The target is peptidylprolyl isomerase from Eubacteriales.

Target sequence: MKENMKCIVNGQALSKTEFNRQKEYLKASFNQRQMEWKEEEIENLALEQMIGQALLLQEAGKKEIKPSAEKIEQNVENVRSQFSTEEEFNQALESQNMTLEQLEADISKELSVNDFLEQTIPREETVVTEEEISAFYEQYKANAGDQAQSLELVKGQIEQILSQQKVGHAIGKVVEKLKTESQIETFI

Starting binder, 88 residues: SLSWRDIFATFEYIFELLADKKNKQVQDFRRFILKKVREEAAKNGGDGDKVAKALKKILKKELKELRESEDYDPELDTIIFMLLVVVS

The predicted pose of the binder on its target:
């Protein structure tokens, strides 16, 4: 009961078992990316991600945002098609201690969250303007001097960088607002 | 203003977009600067403005050292500029 709870988000219990699984996922991800990590750092990040995901899923649920079975199946097939054989697909699942049902559940959650975010974040918050591109380029040119590439050569890259930044910021604002509206308890 | 996590994600995206995976000097710098983002976040309680200010100082120092180095790499120079603009 309380002994297996890591946190409670608006009355929803998130287990220590789930927290430990998230930590192991993060460690594997950092190792694959050749990034050093500390246990405290992983624990803080895992908890933050679990809480954020729980908040977003709760909001999607309130709005009855659920992917169809057909869309889940399509996304599973997209994953499966990246493997040459069914055996390779099954081995990839086993290496992550995952069943097909767990993959489908994870896909369903991801689809619900993405749909909720798309409906919630205004398009204008993620659109990059010509003025923003120009301002970024002028700072880049000022620092690069004679080595500056022309705007025409770097404009697409600048737009992609700014777009990624805006999307990440907008998602962060949604999560922070949900946190201020929520009851969150954490346990040792 | 940007959170430290926005800074981290943007830096990682810049390397994904611009960095040659076979360029050892750039990949070493990627690991170095991403680690510095996390260290500054821990030191400053996650305050994005303080993290950005600290990273700006670090990146200016690294750029100066790169330009004075016999191992100058124009790809890394461009990347450091892009990172500097993000935190400026």
């Amino acid at each position: 009961m309380k002994e297996n709870m890591k946190c409670i988000v608006n009355g929803q219990a998130l287990s220590k078992t789930e927290f430990n699984r998230q930590k192991e996922y993060l460690k594997a991800s950092f190792n694959q990316r050749q990034m050093e990590w500390k246990e405290e750092e992983i624990e803080n990040l895992a908890l933050e991600q679990m809480i954020g995901q729980a908040l977003l899923l709760q909001e999607a649920g309130k709005k009855e945002i659920k992917p169809s079975a057909e869309k889940i199946e399509q996304n599973v097939e997209n994953v499966r098609s990246q493997f040459s054989t069914e055996e390779e697909f099954n081995q990839a699942l086993e290496s992550q201690n995952m069943t097909l049902e767990q993959l489908e559940a994870d896909i369903s959650k991801e689809l619900s969250v993405n749909d909720f975010l798309e409906q919630t974040i205004p398009r204008e918050e993620t659109v990059v303007t010509e003025e923003e591109i120009s301002a970024f380029y002028e700072q880049y040119k000022a620092n690069a001097g004679d080595q500056a590439q022309s705007l025409e050569l770097v404009k697409g890259q600048i737009e992609q960088i700014l777009s990624q930044q805006k999307v990440g910021h907008a998602i962060g604002k949604v999560v922070e607002k949900l946190k201020t509206e929520s009851q969150i308890e954490t346990f040792i | 203003s940007l959170s430290w996590r926005d800074i981290f994600a943007t830096f990682e995206y810049i390397f994904e977009l611009l960095a040659d995976k076979k360029n050892k000097q750039v990949q070493d710098f990627r690991r170095f600067i991403l680690k510095k983002v996390r260290e500054e976040a821990a030191k400053n309680g996650g305050d994005g403005d303080k993290v950005a200010k600290a990273l700006k100082k670090i990146l200016k120092k690294e750029l100066k050292e790169l330009r004075e180095s016999e191992d100058y790499d124009p790809e890394l120079d461009t990347i450091i500029f892009m990172l500097l603009v993000v935190v400026s």

Every structure and binding effect described here is computed, not measured, and any of them may be wrong.

The first mutant carries R5Y, in binder helix 1. The edit is predicted to hurt binding to the target, and by a large margin relative to the parent, which is the starting binder. In the parent, R5 lies against target E48 and forms a salt bridge with it. The model does not place Y5 with any confidence, so its new contacts are unknown. A likely reason for the drop is charge: tyrosine has no positive charge to pair with the glutamate. The parent keeps R5.

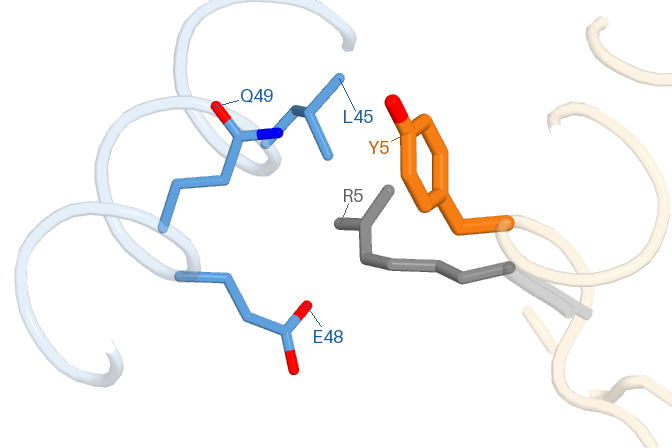
Close-up of R5Y near target residues L45, E48 and Q49, with the old side chain in gray, the new one in orange and the target in blue. The close-ups each come from a single predicted structure, whose polar contacts are dashed; some don't hold up in repeat predictions, and the text doesn't count them.

The next mutant combines R30K/K35E, both in helix 2. The model says this pair weakens the interface with the target severely. In the parent, R30 hydrogen-bonds to the backbone of target R33, although the two like charges sit close together, and K35 forms a salt bridge with target E36. Neither replacement is placed confidently. E35 would bring a negative charge toward the negative E36, which probably contributes, but the two edits are not separated and neither can be blamed alone. Both are dropped.

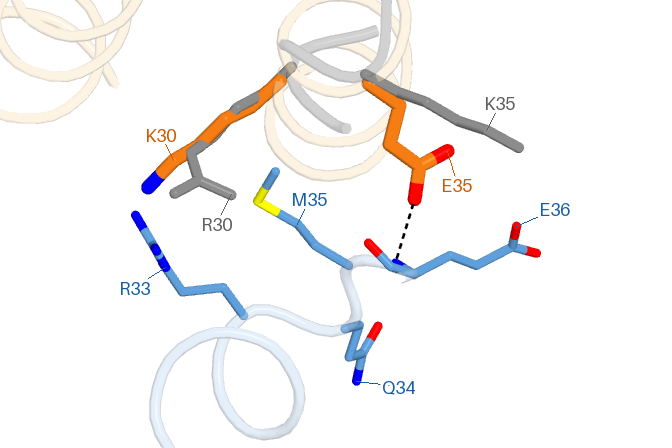
Close-up of R30K/K35E near target residues R33, Q34, M35 and E36.

The comment attached to L17F/R31W, one edit in helix 1 and one in helix 2, is that the pair seems to hurt binding, with a large predicted loss. L17 of the parent rests against target Q157, Q160 and I161, while R31 touches target Q34 and hydrogen-bonds to it. The model gives no reliable position for either new side chain. Tryptophan is bulky and uncharged, so it may be a poor substitute for arginine beside Q34, but this mutant cannot show which edit does the damage. The parent is unchanged.

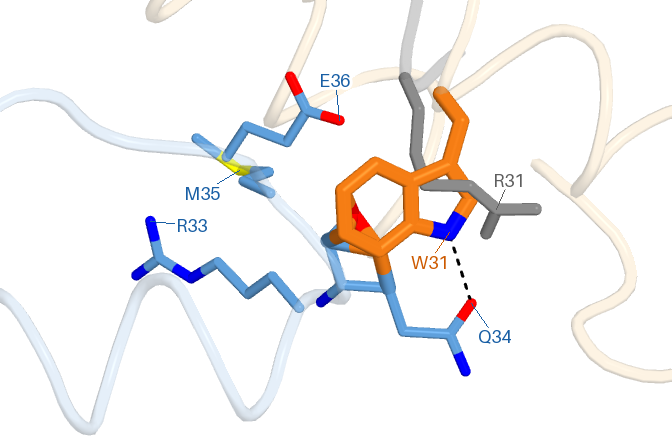
Close-up of R31W near target residues R33, Q34, M35 and E36.

Consider D6Q/F8A, two edits in helix 1. The pair is not predicted to change binding to the target noticeably. D6 of the parent contacts target H169 and hydrogen-bonds to it; Q6 makes only marginal contact with G168 and H169. F8 leans on target M35, and A8 has no lasting contact with the target. L2 also lets go of target Q165, while T10 picks that residue up. The gain at T10 may offset some of the loss, though the contacts do not fully explain an even result. Neither edit is kept.

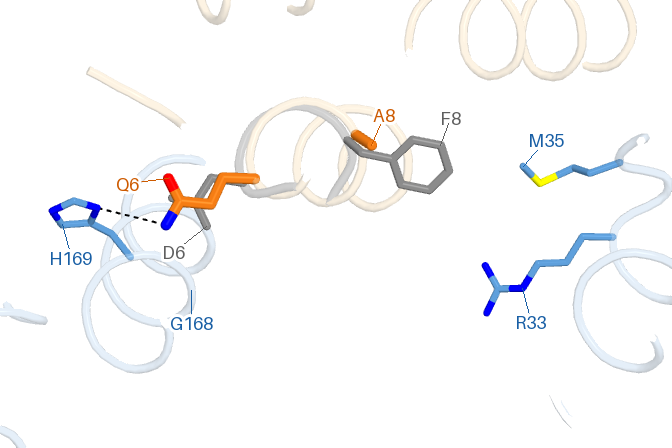
Close-up of D6Q/F8A near target residues R33, M35, G168 and H169.

F8L puts a different side chain at position 8, with D6 in place. The model says the edit weakens the interface with the target, a plain loss relative to the parent. L8 is not confidently positioned, so its effect on the contact with target M35 cannot be read. Leucine is hydrophobic too, but smaller than phenylalanine and not aromatic. That alone does not account for the result, since the still smaller A8 comes out even alongside D6Q. The cause stays open, and F8 remains.

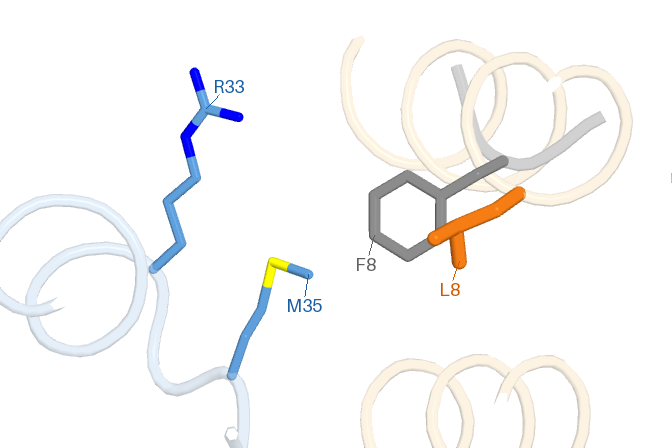
Close-up of F8L near target residues R33 and M35.

The comment attached to L34F, in helix 2, is that it seems to hurt binding, again a plain predicted loss. F34 still reaches target M35, as L34 does. What changes is nearby: K35 gives up its salt bridge with target E36, and R38 no longer touches target F30. The larger ring may disturb these neighbors, a cost that its own contact with M35 does not repay. The parent keeps L34.

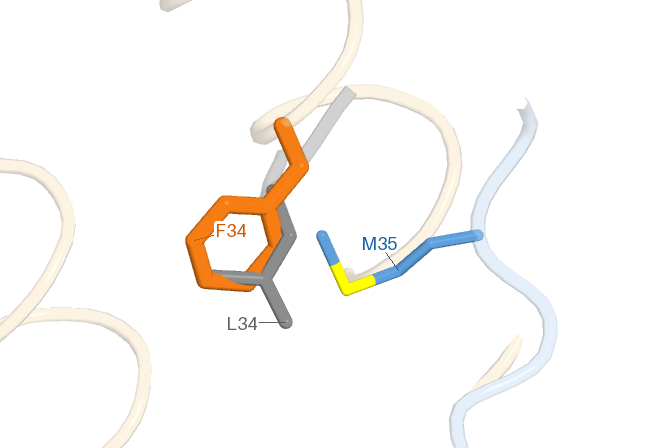
Close-up of L34F near target residue M35.

R31W now appears alone, without L17F. It is predicted to hurt binding to the target, and the drop is large. The parent's R31 touches target Q34 and hydrogen-bonds to it, whereas W31 has no dependable placement. The loss plausibly reflects trading a charged, strongly polar side chain for a bulky, mostly hydrophobic one next to a polar glutamine. This mutant shows that R31W is harmful by itself in the model; the effect of L17F alone is still unknown. R31 stays.

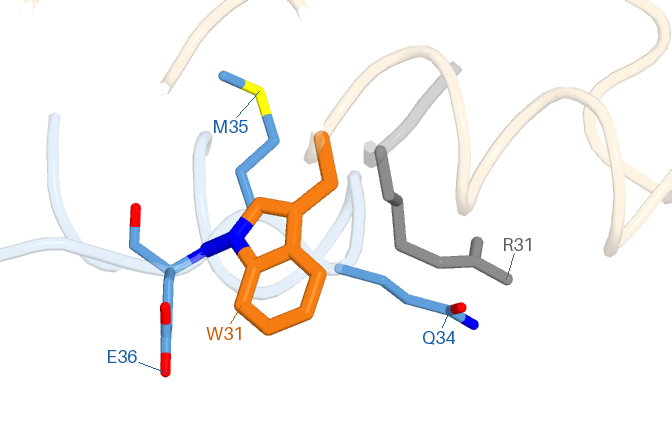
Close-up of R31W near target residues Q34, M35 and E36.

I14Y changes a helix 1 residue that lies against target I161. The model says the edit weakens the interface with the target by a large amount. The parent's contact is between two isoleucines, both hydrophobic. Tyrosine is larger and carries a polar hydroxyl, so it may not fit where isoleucine does, but Y14 has no confident position and the details cannot be checked. The parent retains I14.

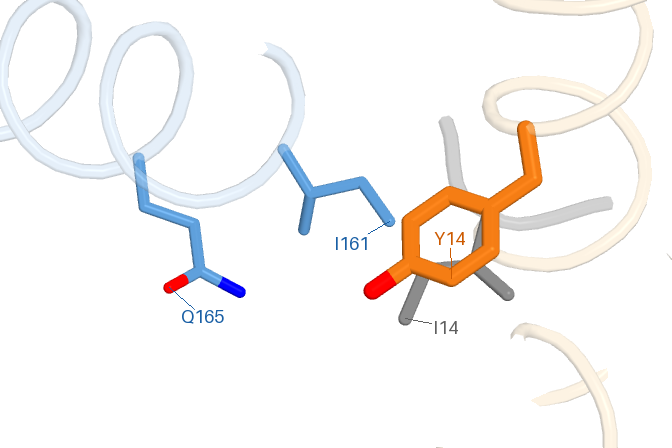
Close-up of I14Y near target residues I161 and Q165.

The comment attached to R38K, in helix 2, is that it seems to hurt binding, with a plain predicted loss. K38 preserves much of what R38 does: the salt bridge with target E41 and the hydrogen bond to the backbone of target E36 both remain. The contacts with the side chains of F30 and M35 disappear. Lysine has the same charge but a slimmer end group, so the likely cost is lost contact area, not lost charge. R38 is kept.

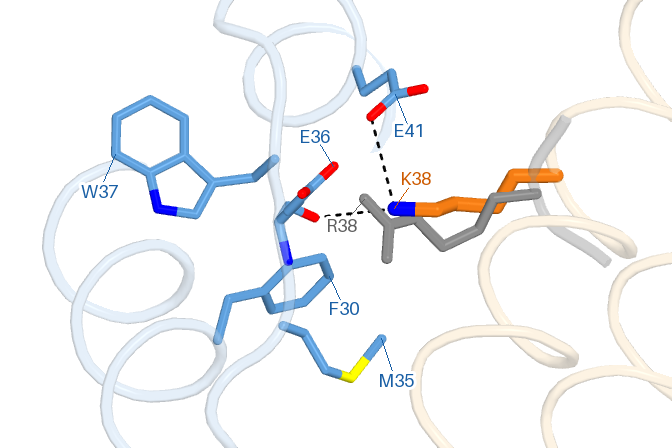
Close-up of R38K near target residues F30, M35, E36, W37 and E41.

Y13R is a helix 1 edit facing target Q160, I161 and Q164. It is not predicted to change binding to the target noticeably. R13 holds on to Q164 but loses Q160 and I161. Arginine is long and polar, which may suit a glutamine and make up for part of the missing aromatic contact. The contacts do not settle why the balance comes out even. The edit is not carried forward.

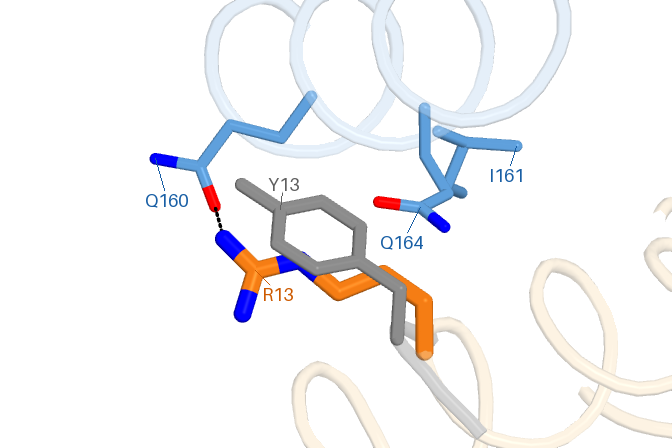
Close-up of Y13R near target residues Q160, I161 and Q164.

D6E lengthens an acidic side chain in helix 1 by one carbon. The model says the edit strengthens the interface with the target, a plain gain over the parent. E6 shows the same listed contacts as D6, touching target H169 and hydrogen-bonding to it. The extra length may let the acid sit more favorably, but the contacts do not show this. D6E is carried forward, and the parent now has E6.

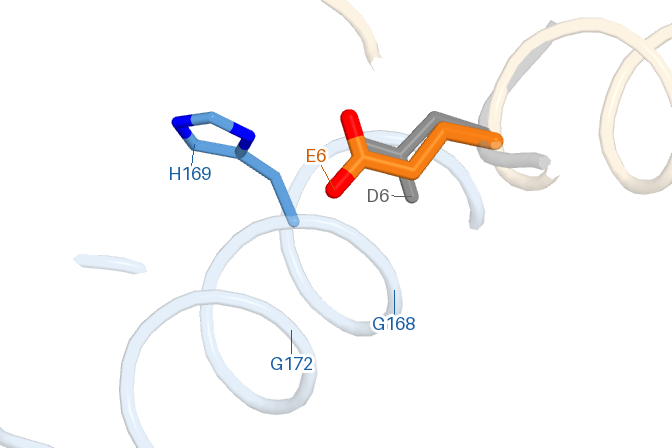
Close-up of D6E near target residues G168, H169 and G172.

The comment attached to L17Y/K35R, in helices 1 and 2, is that the pair seems to hurt binding, with a large predicted loss. L17 of the parent touches target Q157 and Q160, but Y17 has no lasting contact. R35 keeps its positive charge yet only grazes target E36, where K35 forms a salt bridge. T10 also loses a hydrogen bond to target Q164, and M82 loses contact with target Y140. Tyrosine's size and polarity may suit position 17 badly, but the two edits are not separated. Neither is kept.

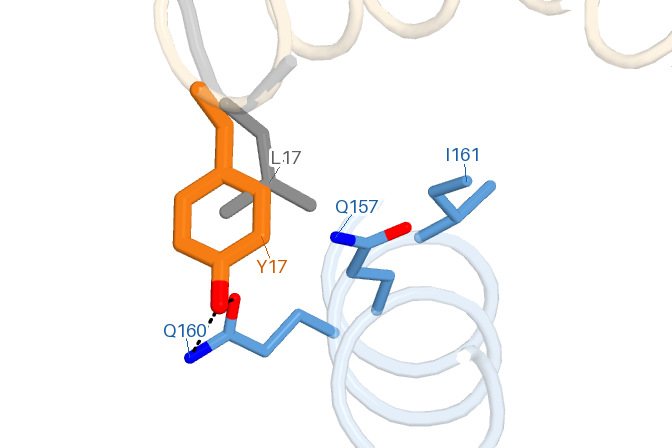
Close-up of L17Y near target residues Q157, Q160 and I161.

E12L/Y13F changes two neighbors in helix 1. The pair is predicted to help binding to the target, a plain gain over the parent. E12 forms a salt bridge with target R33; L12 only lies against that residue, while binder E16 takes over the salt bridge. R30 is also no longer listed as a like charge close to R33. F13 keeps all of Y13's contacts, with Q160, I161 and Q164, so the tyrosine hydroxyl appears dispensable. The credit belongs to the pair, since neither edit is tested alone. Both join E6 in the parent.

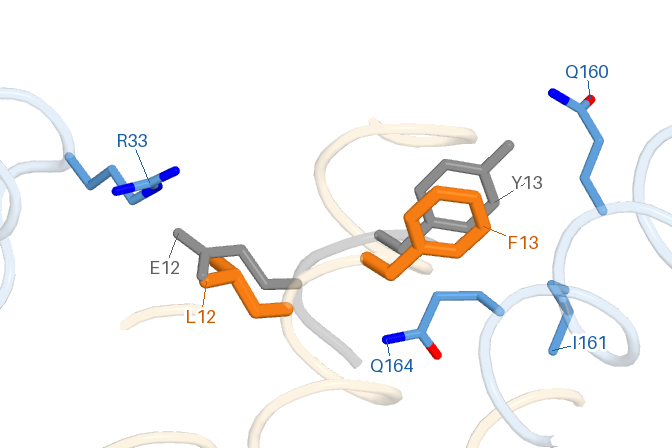
Close-up of E12L/Y13F near target residues R33, Q160, I161 and Q164.

F13L tests the new residue at position 13. The model says the edit weakens the interface with the target by a large amount. L13 touches only Q164, having lost Q160 and I161. T10 drops its side-chain hydrogen bond to Q164, though the backbone of A9 gains one there; R31 loses contact with target Q34, and L34 with target M35. Y13R also gives up Q160 and I161 without a clear penalty, in an earlier parent, so the wider losses may matter more here. Leucine lacks both the aromatic ring and arginine's polar reach. F13 stays.

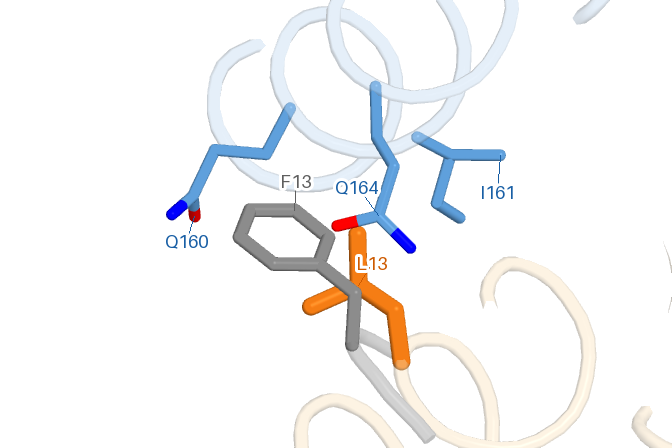
Close-up of F13L near target residues Q160, I161 and Q164.

The comment attached to V85L/S88H, in helix 4 and the loop after it, is that the pair seems not to matter for binding, by the model's estimate. L85 keeps target F136 and Q139 but loses Y140. S88 has only a slight contact with Q139, and H88 has no steady one. F81 shifts as well, gaining Q139 and losing A144. These small exchanges plausibly cancel. The parent is unchanged.

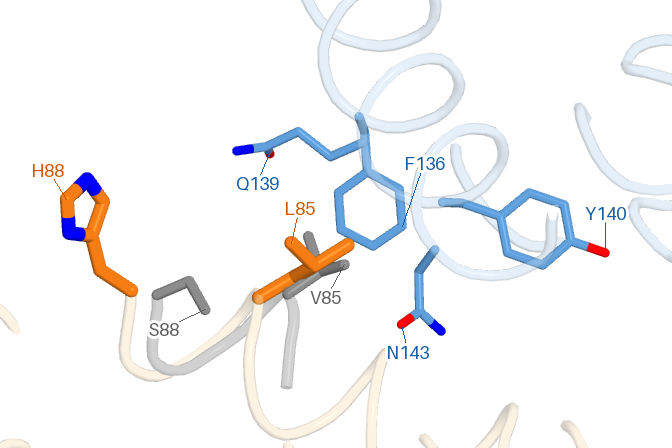
Close-up of V85L/S88H near target residues F136, Q139, Y140 and N143.

F81S replaces a large aromatic residue in helix 4 with a small polar one. It is predicted to help binding to the target, a plain gain over the parent. S81 still touches target Y140, N143 and A144, and its backbone now hydrogen-bonds to N143. Nearby, R67 adds a hydrogen bond to the backbone of A144, and Y72 and D77 both gain contact with target Q147. The smaller side chain may allow this closer approach. F81S is carried forward.

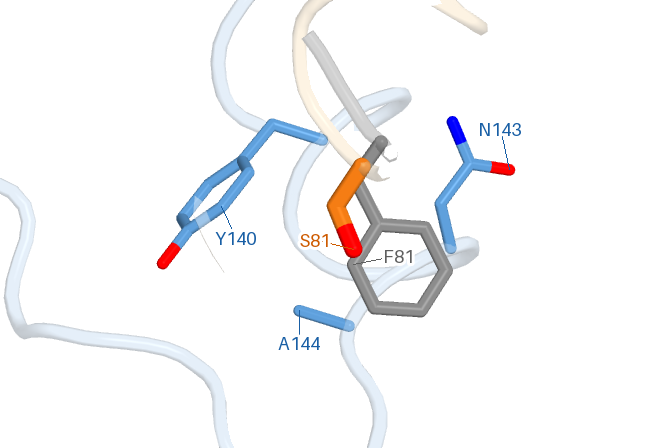
Close-up of F81S near target residues Y140, N143 and A144.

The best design overall is this mutant, which carries D6E/E12L/Y13F/F81S and is predicted to bind far better than the starting binder.

Best design: SLSWREIFATFLFIFELLADKKNKQVQDFRRFILKKVREEAAKNGGDGDKVAKALKKILKKELKELRESEDYDPELDTIISMLLVVVS

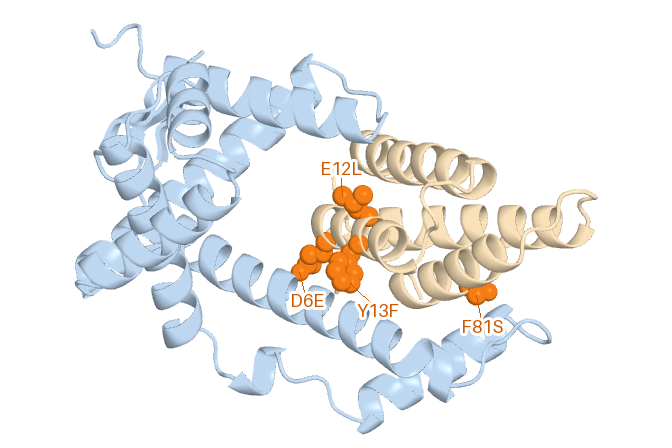
The whole complex, with the target in pale blue, the binder in pale orange and the side chains that differ from the starting binder as orange spheres.

The predictions favor a binder that matches this target's charges and keeps its hydrophobic contacts well fitted. In helix 1, they favor arginine at 5 for E48, glutamate at 6 for H169, isoleucine at 14 for I161, and phenylalanine at 13 with leucine at 12. Arginine at 13 is tolerated in one parent, but leucine there is costly in another. In helix 2, arginine is favored at 31 for Q34 and at 38 for E41 and F30, and leucine at 34 for M35. In helix 4, a small serine at 81 is preferred to phenylalanine, while the joint change at 85 and 88 makes little difference.

Other positions are less certain. Leucine at 17, arginine at 30 and lysine at 35 look worth keeping, but their replacements are tested only in combinations. At 8, leucine does worse than phenylalanine, yet alanine paired with D6Q comes out even. The edits to avoid are those that remove a charge facing E48, put tryptophan beside Q34, or force a larger ring into positions 14 or 34.